# Nanobody variants against a YcxB family protein

The target is a YcxB family protein from Bacillaceae, or possibly one domain of it. Its binding site lies mainly on β-strands, with contributions from adjoining loops.

Target sequence: MKGVHIILHQHPYYSVRREIDHFNFEQKKIEQEHWVTLYEDRLVTEEKEYAIEQVFDLSYKMLSARYGFFYLHTTKGVTTLHIKKSPEEFIQKFRTVEKK

Starting nanobody (VHH) sequence: EVQLVESGGGLVQPGGSLRLSCAASGFTFSIIVTGWFRQAPGQEREFVALIDFSLGFIDYEDSAKGRFTISRDNAKNTVYLQMNSLKPEDTGVYFCAAVADRPTGSLPDIYWGQGTQVTVSS

This is the structural model for those sequences.
Amino acid sequence: MKGVHIILHQHPYYSVRREIDHFNFEQKKIEQEHWVTLYEDRLVTEEKEYAIEQVFDLSYKMLSARYGFFYLHTTKGVTTLHIKKSPEEFIQKFRTVEKK
Amino acid sequence: EVQLVESGGGLVQPGGSLRLSCAASGFTFSIIVTGWFRQAPGQEREFVALIDFSLGFIDYEDSAKGRFTISRDNAKNTVYLQMNSLKPEDTGVYFCAAVADRPTGSLPDIYWGQGTQVTVSS
Repeated sequence: MKGVHIILHQHPYYSVRREIDHFNFEQKKIEQEHWVTLYEDRLVTEEKEYAIEQVFDLSYKMLSARYGFFYLHTTKGVTTLHIKKSPEEFIQKFRTVEKK
Repeated sequence: EVQLVESGGGLVQPGGSLRLSCAASGFTFSIIVTGWFRQAPGQEREFVALIDFSLGFIDYEDSAKGRFTISRDNAKNTVYLQMNSLKPEDTGVYFCAAVADRPTGSLPDIYWGQGTQVTVSS
């Protein structure tokens, strides 16, 4: 078994972590960058790891050149990731692994 | 009933200004993104501006940069598009679109308004 731990491709996605400003009783929103990572046998996000067989398809929609959604179609439903650039390279790499 | 209502369109001379409003009502879940798109007769609908309330991200189509400003009034649940230095090429129907936060496992829904006409003509 070769390449099990080798990253084939990864793509950045974003979430918000909230901090409370104790002096003003206001929430501050802090953007966090994460990576969805493709290996030969699995796809890994910050929250979950999917065997390749659990991912039926990948699709996306860009609302602008710099803002969109990346959809992971999995056995547990659709996982939606906020993205700032097209994930076409990630998707193309996934399709080469999916064919194995 | 979920609704987006655009207003503020009209006829202006080149170089003029308009302020479009998008008022949202009937939503039972949070709107995370609001955007503006425009469509000229015989053309495809094209992106103009968006604001992501969750990330705090704002984006503009290149031709709108420096002329248009998108903003939000949280108290009124309303998003605005301030359009300055208007050109005849800005003529079209302007649509508001909203993306709602949905439970995990569902695709986000995109909701569209009916549109407001903007005409820039001498």

Numbering runs sequentially along each chain and follows no antibody scheme. The target's strands present aromatic Y67, F69 and Y71, aliphatic V16, L63 and V78, and polar or charged K29, E31, K61, S64 and T80, while its loops supply R66 and K84. The starting binder meets target Y67 chiefly through CDR2, and target F69 and Y71 through CDR3.

Every structure and outcome here is computed, and none is measured. Each mutant is built on the best design so far, the incumbent, and compared with it.

## 1. L55Q/F57D

The paired CDR2 changes L55Q/F57D are expected to hurt, and the starting design remains the incumbent. Binder L55 lies against target Y14, S15 and V16, and binder F57 against target Y67. With polar side chains at both positions, the mutant cannot be placed reliably on the target. Lost hydrophobic packing is a plausible cause, but neither change can be blamed individually.

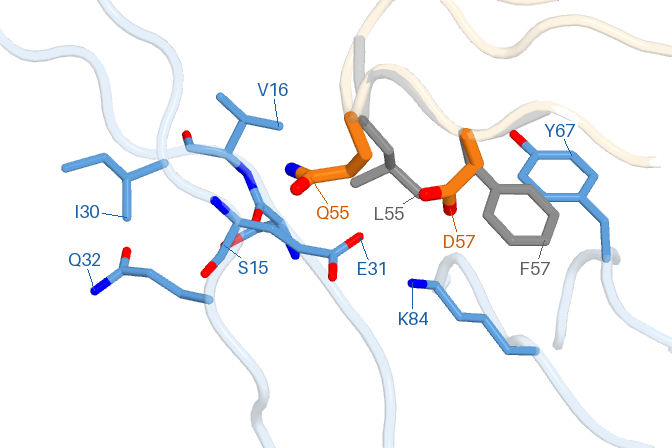
L55Q/F57D is overlaid on the earlier pose near target V16, E31 and Y67, with old side chains gray, new ones orange and target residues blue. Throughout, dashed lines are the polar contacts of just the one model drawn; only those that persist from model to model count as bonds in the text.

## 2. L107G

L107G, in CDR3, is expected to make little difference and is not adopted. The binder's leucine rests on target Y71 and V78, whereas glycine forms no persistent contact. This suggests that the leucine's packing adds little net benefit in the starting design.

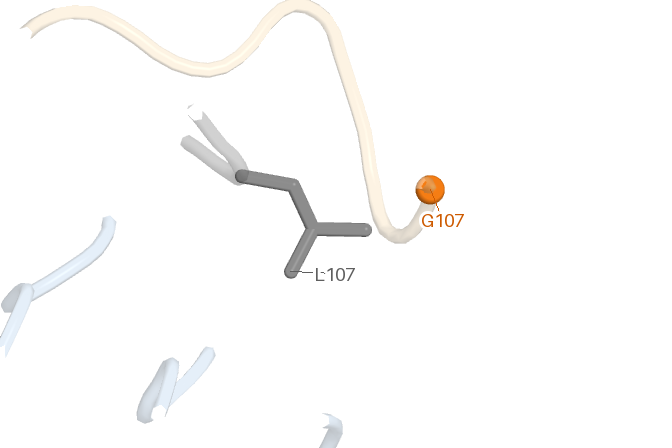
L107G is shown with the old binder overlaid on the new pose and no target residue near enough to draw.

## 3. F57D/D59W

Combining F57D/D59W in CDR2 is expected to hurt badly, so both changes are dropped. Binder D59 hydrogen-bonds to target S64 and forms a salt bridge with target R66, while binder F57 touches target Y67. The mutant has no dependable binding geometry. Bulky, neutral tryptophan cannot preserve the charge pair, which may contribute, although its effect is not separated from that of F57D.

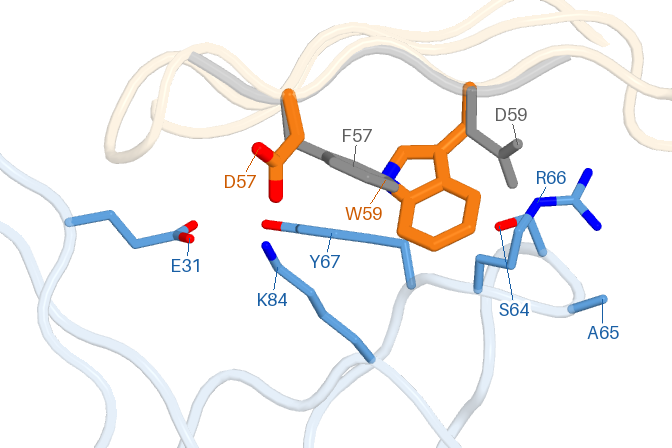
F57D/D59W is overlaid on the earlier pose beside target S64, R66, Y67 and K84.

## 4. I110D

The CDR3 change I110D is expected to help, and this mutant becomes the incumbent. Isoleucine only leans against target K61, whereas aspartate forms a salt bridge with it, the likely source of the gain. Elsewhere, binder V33 gains packing against target L63 and F69, and binder F53 loses its backbone hydrogen bond to target K29.

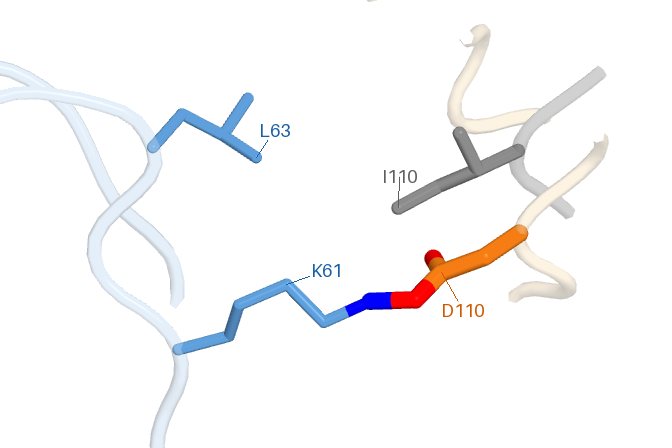
I110D is shown with target K61 and L63.

## 5. D110V

At the same position, D110V is expected to hurt severely, and D110 stays. Valine cannot form the salt bridge to target K61, and no trustworthy complex emerges. The direction fits a preference for negative charge here, but the contacts do not explain why valine unsettles a pose that the similar isoleucine supports.

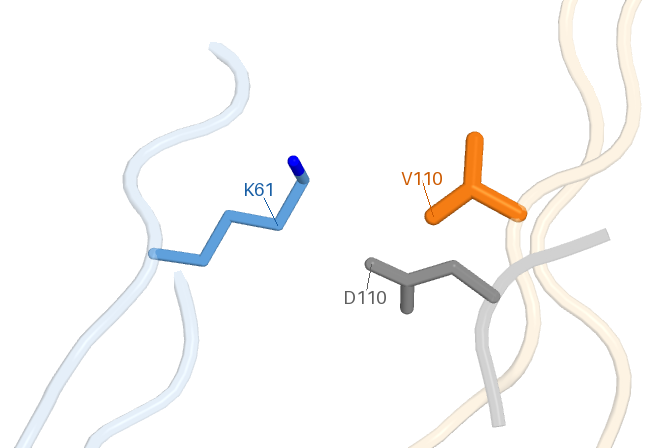
D110V is shown beside target K61.

## 6. F57E

F57E, in CDR2, is expected to help and joins D110 in the new incumbent. Phenylalanine lies against target Y67, while glutamate reaches target K84 to form a salt bridge. That attraction apparently outweighs the cost of approaching target E31, which is also negative. The earlier F57D mutants may differ because aspartate is shorter or because each carries a second change.

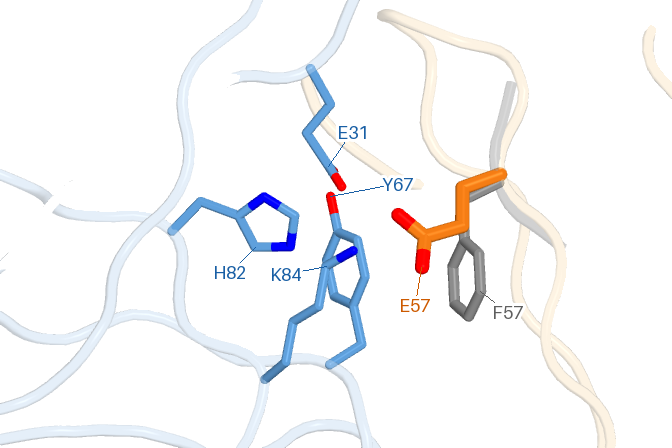
F57E is shown among target E31, Y67, H82 and K84.

## 7. P108T

In CDR3, P108T is expected to hurt greatly, leaving the incumbent as it is. Proline sits against target Y71 and T80, but threonine only grazes target K61. Binder L107 also loses contact with target V78, as does binder L55 with target K29. In this sequence context, the loop seems to seat poorly without proline's backbone constraint.

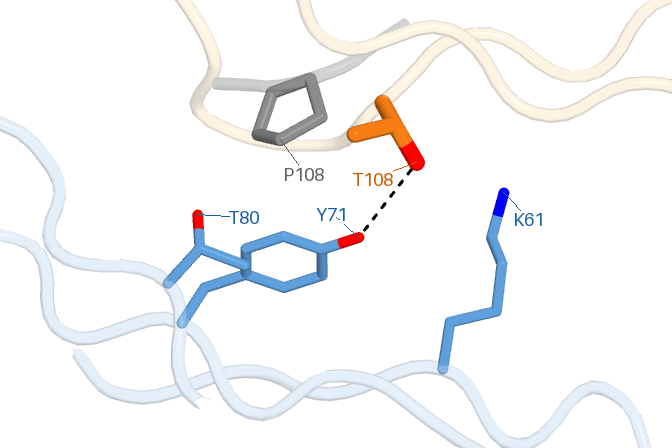
P108T is shown with target K61, Y71 and T80.

## 8. D59R

Reversing a CDR2 charge with D59R is expected to hurt badly, and the change is rejected. The aspartate bonds to target S64 and pairs with target R66, whereas the mutant finds no reliable placement. Arginine probably repels target R66, which already has the positive binder framework residue K65 nearby.

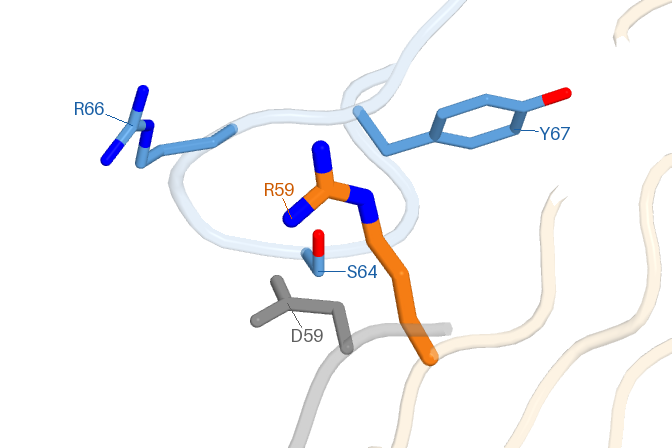
D59R is shown with target S64, R66 and Y67.

## 9. D52Y

D52Y, also in CDR2, is expected to hurt severely, so D52 is retained. The aspartate both touches target Y67 and hydrogen-bonds to it. With tyrosine, the binder's position on the target becomes uncertain. A large ring probably cannot reproduce the geometry of the short carboxylate, even though its hydroxyl can form hydrogen bonds.

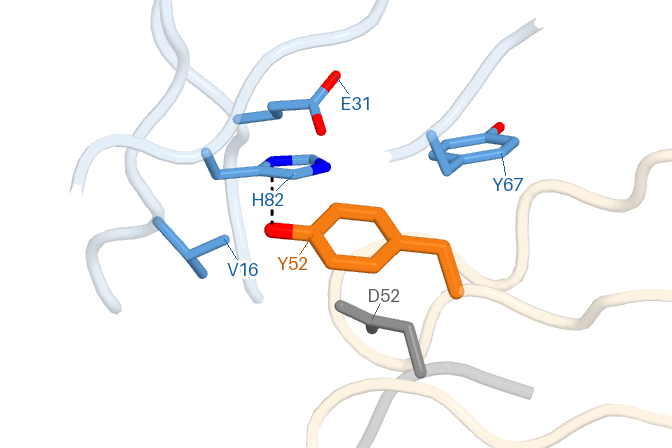
D52Y is shown among target V16, E31, Y67 and H82.

## 10. P108F

The CDR3 change P108F is expected to hurt greatly and is discarded. Phenylalanine keeps proline's contact with target T80 but meets target F69 in place of Y71. The main-chain hydrogen bond between binder G105 and target V78 also disappears, suggesting that the larger side chain displaces the loop from the strand.

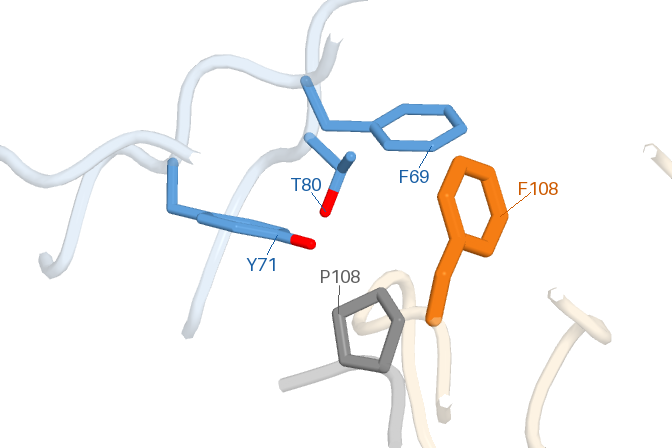
P108F is shown with target F69, Y71 and T80.

## 11. L107G/P108T

Together, the CDR3 changes L107G/P108T are expected to help, and both enter the incumbent. Leucine's packing against target Y71 and V78 gives way to a main-chain hydrogen bond between binder G107 and target V78. Binder T108 preserves proline's contacts with target Y71 and T80 and adds a hydrogen bond to that tyrosine. Binder S106 now bonds to the backbone of target V78, while binder G105 loses its bond there.

Tried separately, L107G is about neutral in the starting design and P108T is strongly unfavorable. A reasonable inference is that small, flexible glycine lets the loop settle where threonine can use its hydroxyl.

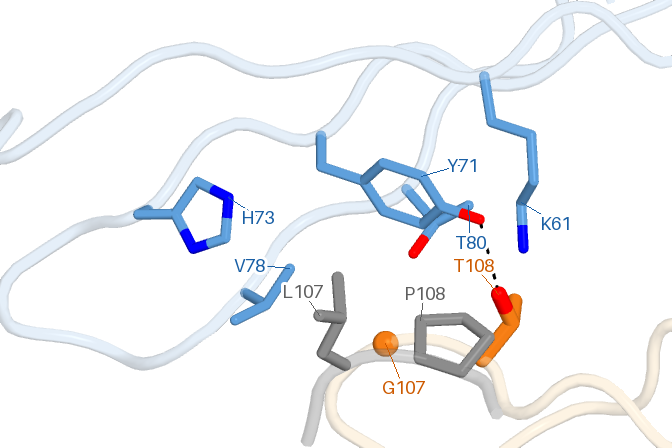
L107G/P108T is shown with target K61, Y71, H73, V78 and T80.

## 12. D52K

D52K, a charge reversal in CDR2, is expected to hurt badly and is not kept. Lysine still touches target Y67 but lacks aspartate's hydrogen bond to it. Binder F37 and L50 also lose their packing against target L63. Read alongside D52Y, this points to a need for a short hydrogen-bond acceptor at this position.

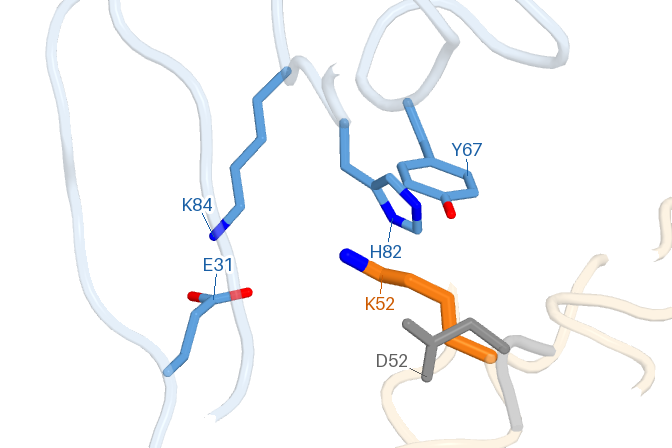
D52K is shown among target E31, Y67, H82 and K84.

## 13. L50I/G107Y

The mutant L50I/G107Y, spanning CDR2 and CDR3, is expected to hurt severely, and the incumbent stands. Binder L50 covers target L63 and Y67, and binder G107 bonds through its backbone to target V78. The mutant yields no credible pose, so its contacts cannot be assigned. Tyrosine may disturb the loop shape that glycine allows, but this pair alone cannot apportion the loss.

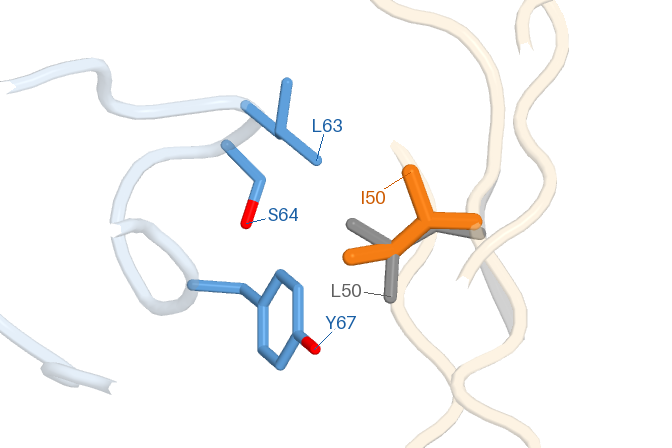
The L50I change is shown with target L63, S64 and Y67.

## 14. I32Y

In CDR1, I32Y is expected to hurt greatly, so isoleucine stays. Both side chains contact target F69, and the losses appear elsewhere. Binder L50 parts from target L63, binder L55 parts from target K29, and binder S106 loses its hydrogen bond to the backbone of target V78. Such scattered effects suggest that accommodating the larger ring shifts the whole binder.

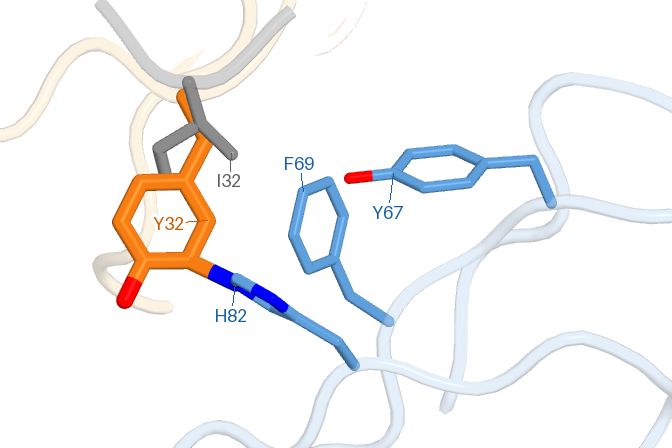
I32Y is shown with target Y67, F69 and H82.

## 15. L50I

On its own, L50I is expected to hurt, and CDR2 keeps its leucine. Isoleucine holds the contact with target Y67 but loses the one with target L63, probably because it branches closer to the backbone. The penalty is smaller than for L50I/G107Y, implying that G107Y adds harm in that pair.

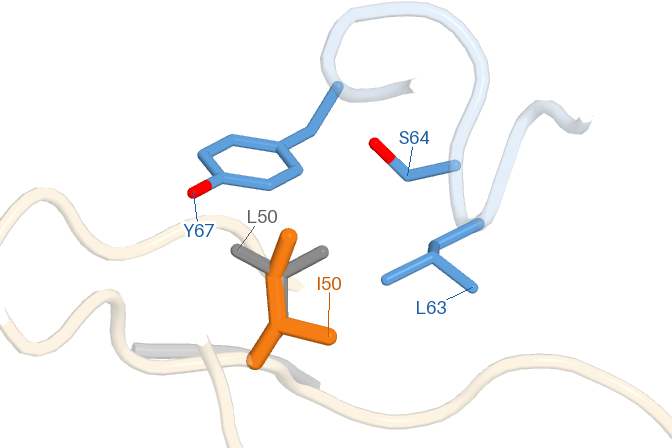
L50I is shown beside target L63, S64 and Y67.

## 16. T108V

T108V, in CDR3, is expected to hurt badly and is rejected. Valine has nearly the shape of threonine and still lies against target Y71 and T80, but it cannot hydrogen-bond to the tyrosine. This close comparison suggests that the hydroxyl is central to threonine's value when binder G107 precedes it.

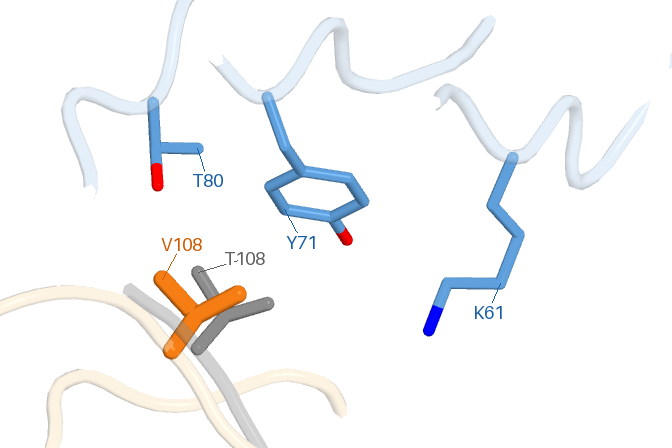
T108V is shown with target K61, Y71 and T80.

## 17. D110S

The CDR3 change D110S is expected to hurt, and aspartate is retained. Serine hydrogen-bonds to target K61, replacing aspartate's packing and salt bridge. A neutral polar partner apparently recovers only part of the interaction, consistent with aspartate also outranking isoleucine and valine here.

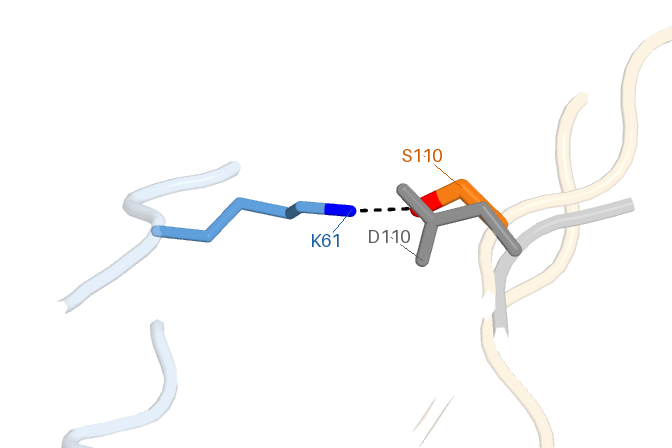
D110S is shown beside target K61.

## 18. V99M

V99M, near the start of CDR3, is expected to hurt and is not carried forward. Methionine keeps valine's contacts with target L63 and F69 and extends to target K61. However, binder L50 no longer touches target L63, and binder S106 loses its bond to the backbone of target V78. The longer side chain seems to gain local contact at the expense of the wider fit.

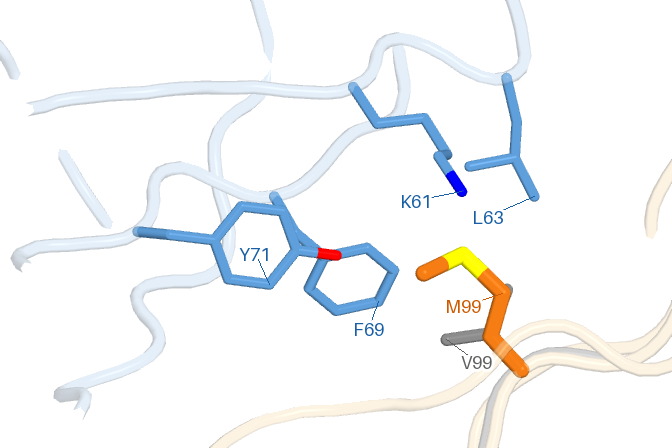
V99M is shown among target K61, L63, F69 and Y71.

## The best design and what the target favors

The best design is mutant 11, which carries F57E/L107G/P108T/I110D. It is predicted to be far better than the starting nanobody, and its interface is modelled with confidence.

Final sequence: EVQLVESGGGLVQPGGSLRLSCAASGFTFSIIVTGWFRQAPGQEREFVALIDFSLGEIDYEDSAKGRFTISRDNAKNTVYLQMNSLKPEDTGVYFCAAVADRPTGSGTDDYWGQGTQVTVSS

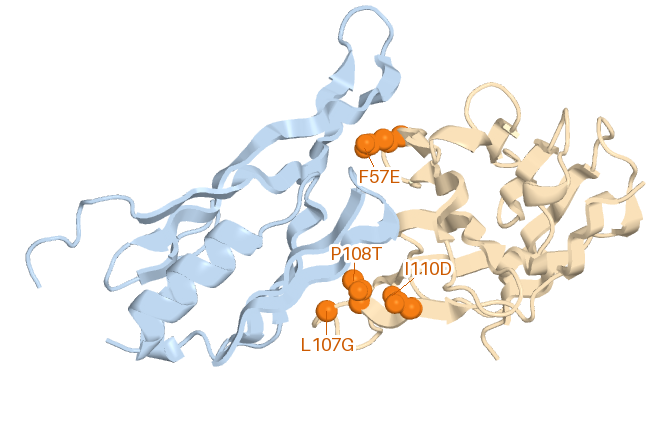
The whole final complex is shown with the target pale blue, the binder pale orange and side chains that differ from the start as orange spheres.

The predictions favor acidic binder residues opposite the target's basic ones: E57 for target K84, D59 for target R66 and D110 for target K61. They also favor binder D52 as a compact hydrogen-bond partner for target Y67. The hydrophobic patch of target L63, Y67 and F69 is covered by the binder's aliphatic I32, V33, L50 and V99, supported by framework F37 and F47. Shape appears to matter more than added bulk in this region.

Along target Y71, V78 and T80, the preferred arrangement is binder G107 with T108. Glycine supplies a backbone hydrogen bond and threonine a well-placed hydroxyl, and the two are best treated as a unit.

The predictions argue against reversing the charge at binder positions 52 or 59, neutralizing 110, placing aromatic rings at 32, 52 or 108, lengthening 99, or moving the branch point at 50. They also disfavor threonine at binder position 108 while leucine occupies 107, and the loss of that threonine's hydroxyl once glycine is in place.